# Fitting a nanobody to glycine cleavage system H protein

How can a binder cover greasy side chains without stranding the charged ones beside them? This site on glycine cleavage system H protein, from *Beijerinckia indica* subsp. *indica*, mixes hydrophobic residues with glutamates, which are costly to take out of water without a polar partner.

Target sequence: MSITRYTKDHEYIRVEGETGTVGITDYAQSQLGDVVFVELPAIGKALTKGGEAAVVESVKAASEIYAPVSGEVVAVNEALAEAPGTVNEDAAGKGWFLQIKLADAKELDGLMDEAGYQDFLKTL

Starting nanobody: QVQLVESGGALVQPGGSLRLSCAASGFTVSSKTISWYRQAPGKEREWVAAIGSGSSYTSYEDSVKGRFTISRDDARNTVYLQMNSLKPEDTAVYYCARAASGPYGFGFYWGQGTQVTVSS

All structures and outcomes here are computed predictions, not laboratory measurements. Numbering runs sequentially along each chain, without an antibody scheme. Each step makes swaps in the baseline, the best nanobody so far, whose binding loops are CDR1, CDR2 and CDR3.

## Alanine 99 to glutamine, glycine 102 to alanine

In CDR3, Ala99 rests against target Ala62 and Ser63, while Gly102 has no lasting partner. What happens when both grow?

Predicted binding is much weaker, and no reliable pose emerges. Glutamine may crowd the space that alanine fits, though either swap could be responsible.

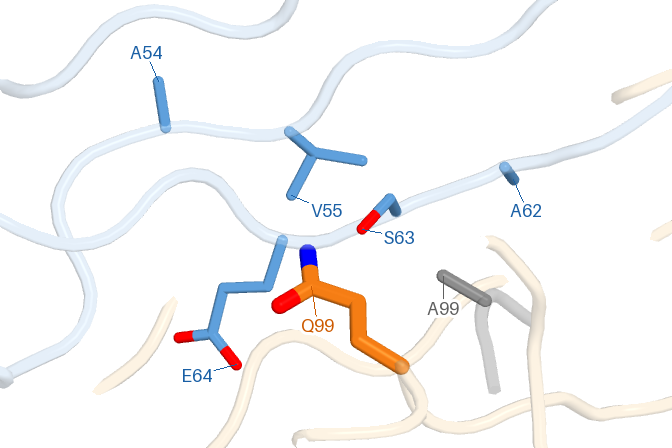
Alanine 99 to glutamine, with the old side chain gray, the new one orange and target residues, including Ala62 and Ser63, blue. Only one of the repeated predictions is pictured each time, with dashes for its possible hydrogen bonds; the text follows the consensus of the predictions, so the two can differ.

## Glycine 107 to glutamine, phenylalanine 108 to tyrosine

CDR3's Gly107 grazes target Ala61 and Ala62, and Phe108 lies against target Glu57, Lys60, Ala61 and Ala62. How do larger, more polar residues fare?

They are predicted to weaken binding greatly, leaving the nanobody's placement uncertain. This stretch may lie too close to the target for extra atoms.

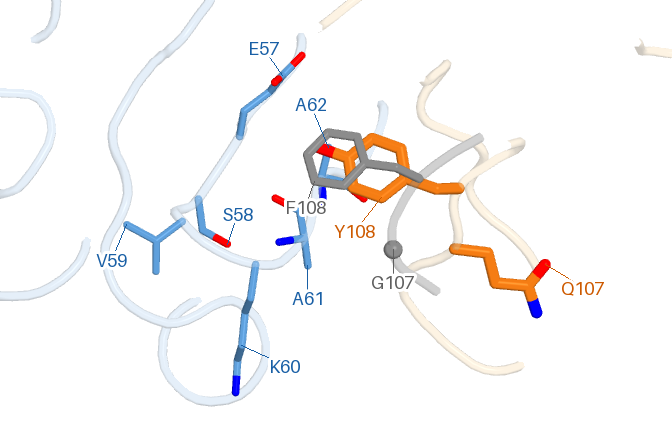
The glutamine 107 and tyrosine 108 swaps beside target Glu57 through Ala62.

## Threonine 33 to asparagine, tyrosine 57 to leucine

Thr33 in CDR1 touches target Phe37 and Val55 and hydrogen-bonds to target Glu39. Tyr57 in CDR2 leans on target Phe37 and Glu39. What follows from replacing both?

The pair underperforms in silico. Asn33 keeps target Val55 and bonds to target Glu57, while Leu57 only brushes tyrosine's former partners. Both loosen their hold on target Phe37, a plausible cause.

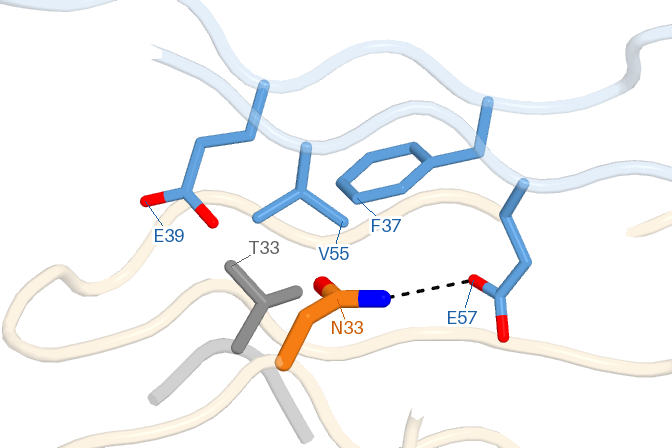
Threonine 33 to asparagine among target Phe37, Glu39, Val55 and Glu57.

## Threonine 33 to phenylalanine, proline 103 to histidine

Thr33 sits against target Phe37, Val55 and Glu39, and CDR3's Pro103 skims target Asp9. What do aromatic rings do here?

Predicted binding is far weaker, with no dependable pose. Phenylalanine may be too bulky, but its effect cannot be separated from histidine's.

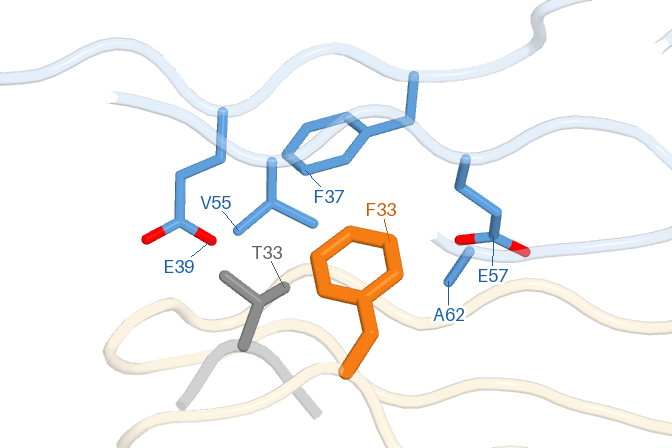
Threonine 33 to phenylalanine near target Phe37, Glu39 and Val55.

## Tyrosine 57 to arginine, alanine 100 to leucine

Tyr57 contacts target Phe37 and Glu39, while CDR3's Ala100 just reaches target Ala62. How do longer side chains compare?

They are predicted to strengthen binding, and both enter the baseline. Arg57 lies against target Phe37 and Ala81 and hydrogen-bonds to the backbone of target Val38. Leu100 grazes target Glu64, which gains a salt bridge from binder Arg98, and the binder's Gly102 backbone bonds to target Tyr66. Arginine's hydrocarbon stem and polar tip seem suited to this mixed patch, although leucine may contribute by settling CDR3.

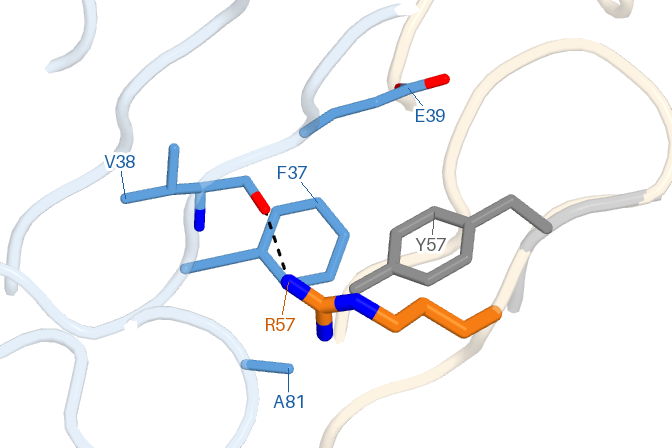
Tyrosine 57 to arginine with target Phe37, Val38, Glu39 and Ala81.

## Proline 103 to serine

Pro103 makes only glancing contact with target Asp9. What does serine change?

Predicted binding is stronger, and the swap is carried forward. Ser103 hydrogen-bonds to target Asp9. The gain probably comes from giving that carboxylate a donor, which proline lacks.

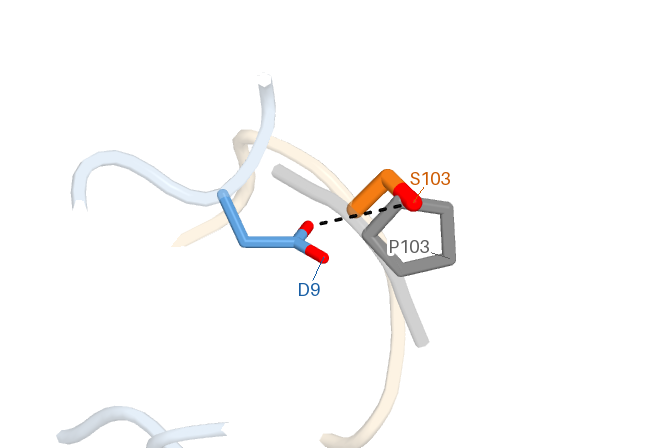
Proline 103 to serine beside target Asp9.

## Threonine 33 to lysine, serine 35 to glycine

Thr33 now nestles against target Phe37, Glu39 and Val55, and its CDR1 neighbour Ser35 hydrogen-bonds to target Glu57. What comes of adding a charge and removing a side chain?

The variant underperforms badly in silico and finds no convincing pose. Despite the nearby acids, lysine may fit poorly, and glycine cannot supply serine's hydroxyl.

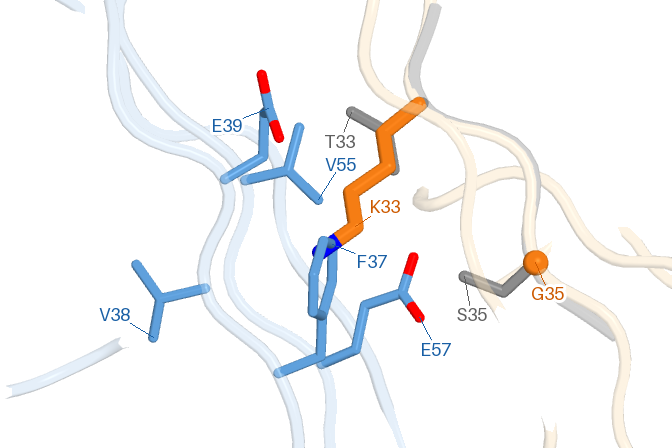
The lysine 33 and glycine 35 swaps, laid onto the earlier pose, near target Phe37, Glu39, Val55 and Glu57.

## Leucine 100 to aspartate, glycine 102 to arginine

Leu100 lightly touches target Glu64, and Gly102 bonds through its backbone to target Tyr66. How does CDR3 respond to opposite charges?

Predicted binding becomes much weaker. Asp100 has no stable partner, Arg102 keeps the backbone bond, and binder Tyr104 settles against target Asp9. These contacts leave the loss unexplained, although aspartate could be repelled by target Glu64.

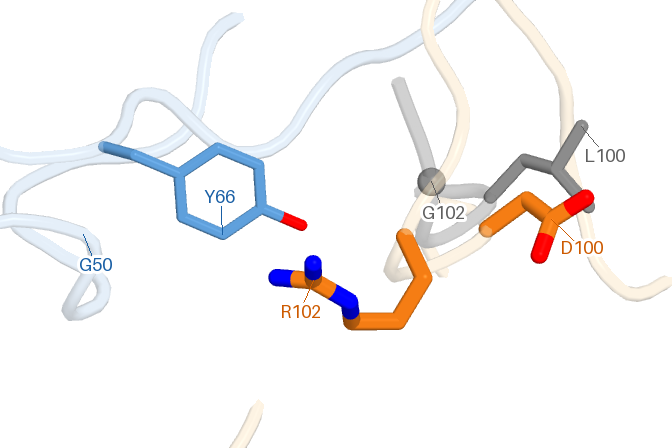
The aspartate 100 and arginine 102 swaps with target Gly50 and Tyr66.

## Tyrosine 104 to phenylalanine

Tyr104 in CDR3 hardly reaches target Asp9. Does removing its hydroxyl matter?

The swap is predicted to impair binding. Phe104 makes no persistent target contact. The hydroxyl evidently contributes, but so faint a contact does not establish how.

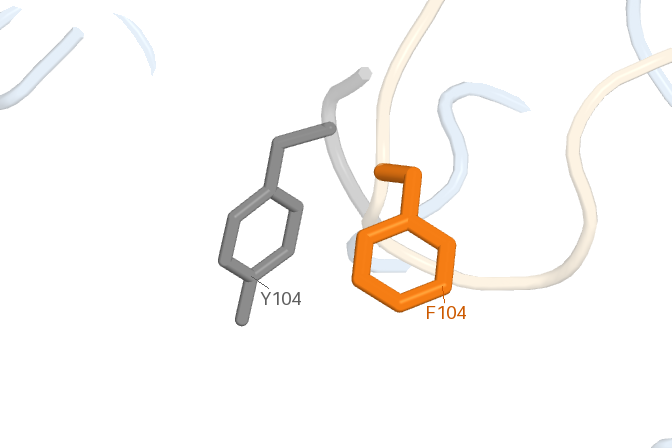
Tyrosine 104 to phenylalanine, with the old binder laid onto the new pose and no target residue close enough to draw.

## Serine 31 to glutamate, serine 53 to glycine

Ser31 in CDR1 brushes target Glu52, and Ser53 in CDR2 now only skims target Glu39. What happens when both serines go?

The pair outperforms the baseline in silico and is kept. Glu31 has no regular partner and Gly53 still skims target Glu39, but that glutamate gains hydrogen bonds from the binder's Gly54 backbone and Ser55 backbone and side chain. Glycine's flexibility may let CDR2 cup the carboxylate, though neither swap is tested alone.

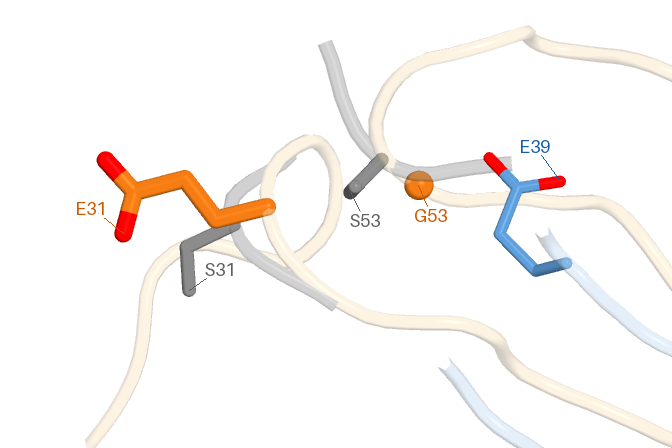
The glutamate 31 and glycine 53 swaps with target Glu39.

## Threonine 33 to phenylalanine

Thr33 rests on target Phe37 and Val55. What does phenylalanine do on its own?

Predicted binding is far weaker. The pose shifts, placing Phe33 against target Glu57, Lys60, Ala61 and Ala62. Binder Tyr104 gains contacts with target Asp9, His10 and Ala28, but binder Lys32, Ser35 and Tyr37 lose their bonds to target Glu52, Glu57 and Ser58, respectively. The ring apparently cannot fit the original arrangement.

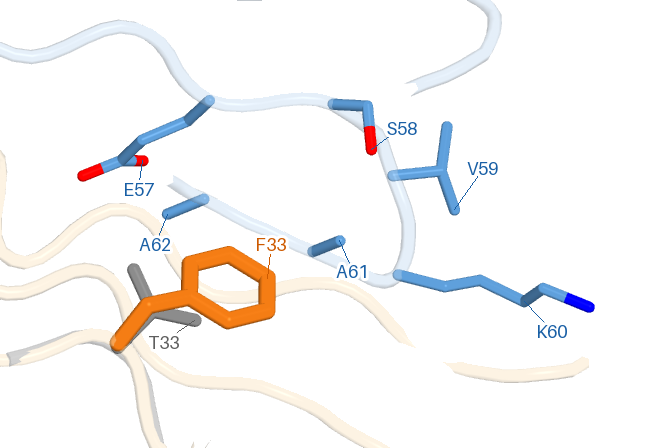
Threonine 33 to phenylalanine, with the old binder laid onto the new pose, beside target Glu57 through Ala62.

## Threonine 33 to valine, glycine 54 to arginine

Thr33 meets target Phe37 and Val55, while the Gly54 backbone bonds to target Glu39. How does a shape-preserving swap fare alongside a new positive charge?

Together they are predicted to weaken binding sharply. Val33 keeps threonine's partners and adds target Glu39. Arg54 loses its backbone bond to that glutamate, although binder Gly53 gains one. Arginine may distort the turn, or threonine's hydroxyl may be missed.

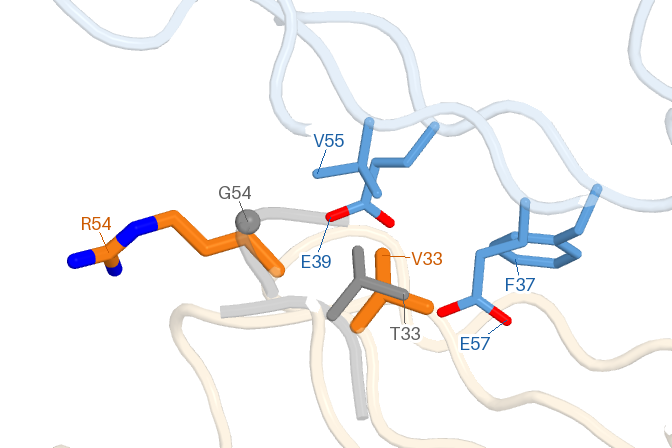
The valine 33 and arginine 54 swaps near target Phe37, Glu39 and Val55.

## Leucine 100 to alanine, serine 101 to methionine

In CDR3, Leu100 grazes target Glu64 and Tyr66, and Ser101 hydrogen-bonds to target Glu64. What if the bulk moves one position along?

This design heavily underperforms in silico. Ala100 still grazes target Glu64, Met101 trades the hydrogen bond for contact with target Tyr66, and binder Tyr37 bonds to target Glu57. In CDR2, Gly54 and Ser55 lose their backbone bonds to target Glu39, and Arg57 leaves target Phe37, suggesting that the disturbance spreads across the interface.

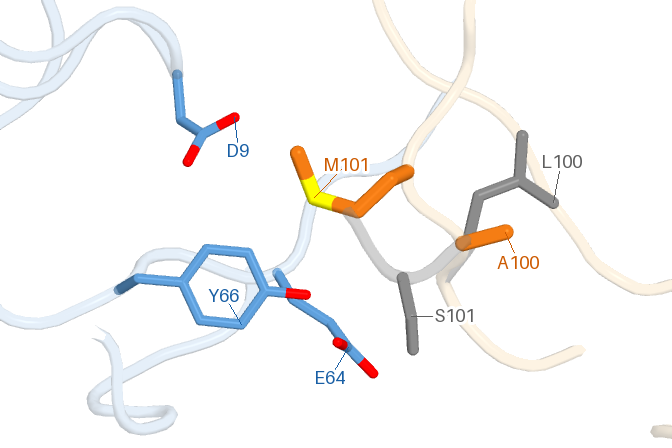
The alanine 100 and methionine 101 swaps, with the old binder laid onto the new pose, near target Asp9, Glu64 and Tyr66.

## Serine 35 to asparagine, leucine 100 to asparagine

Ser35 bonds to target Glu57, while Leu100 skims target Glu64 and Tyr66. What is the effect of an amide at each?

The swaps are predicted to impair binding severely, and no trustworthy pose remains. Asparagine may be too large at 35 or too polar at 100.

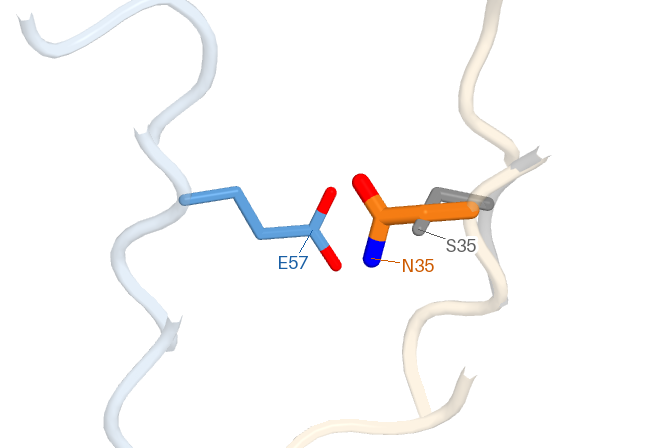
Serine 35 to asparagine, laid onto the earlier pose, beside target Glu57.

## Glutamate 31 to tyrosine, alanine 99 to leucine

Glu31 lacks a consistent partner, and Ala99 sits against target Ala62 and Ser63. What does more hydrophobic surface bring?

Predicted binding is much weaker, with the pose unresolved. Leucine, like glutamine earlier, may overfill position 99, though both come with a second swap.

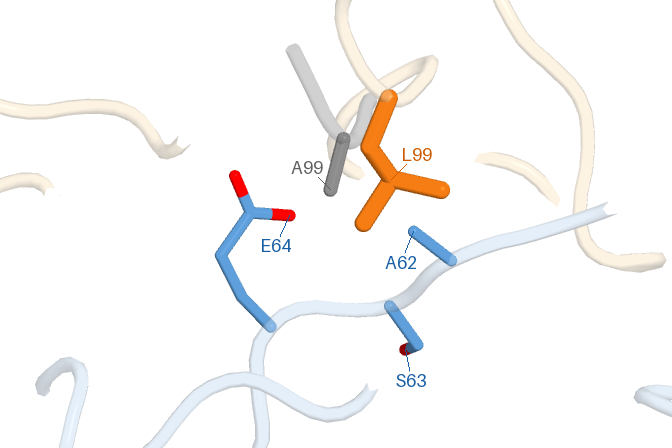
Alanine 99 to leucine with target Ala62, Ser63 and Glu64.

## What this target wants from a binder

The best design combines serine 31 to glutamate, serine 53 to glycine, tyrosine 57 to arginine, alanine 100 to leucine and proline 103 to serine. Its predicted binding is far stronger than the starting nanobody's, and its interface is modelled with confidence.

Final sequence: QVQLVESGGALVQPGGSLRLSCAASGFTVSEKTISWYRQAPGKEREWVAAIGGGSSRTSYEDSVKGRFTISRDDARNTVYLQMNSLKPEDTAVYYCARALSGSYGFGFYWGQGTQVTVSS

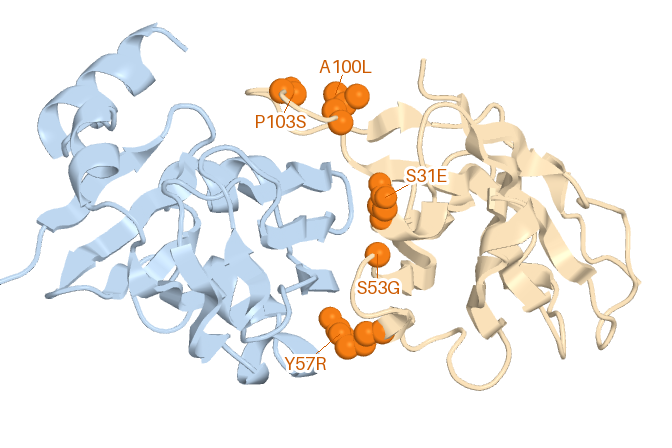
The whole final complex, with the target pale blue, the binder pale orange and side chains that differ from the start as orange spheres.

The predictions favor covering target Phe37 with binder Thr33, Trp47, Ala50, Arg57 and Ser59. Along target Lys60 to Ser63, they favor the binder's small Ala99 and Gly107 beside its aromatic Phe106 and Phe108.

They also favor well-placed partners for the target's acids. Binder Lys32 pairs with target Glu52 and Glu64, and binder Arg98 and Ser101 also engage the latter. Binder Ser35 and Trp47 bond to target Glu57, and a glycine-rich CDR2 turn holds target Glu39. Near target Asp9, single swaps support hydroxyl-bearing residues at binder positions 103 and 104.

The clearest thing to avoid is a bulky ring at binder position 33. Paired swaps also caution against enlarging positions 35, 54, 99, 102 or 107, or replacing Thr33 or Leu100. Positive charge offers no guarantee on this acidic surface: the predictions favor it where the side chain also fits.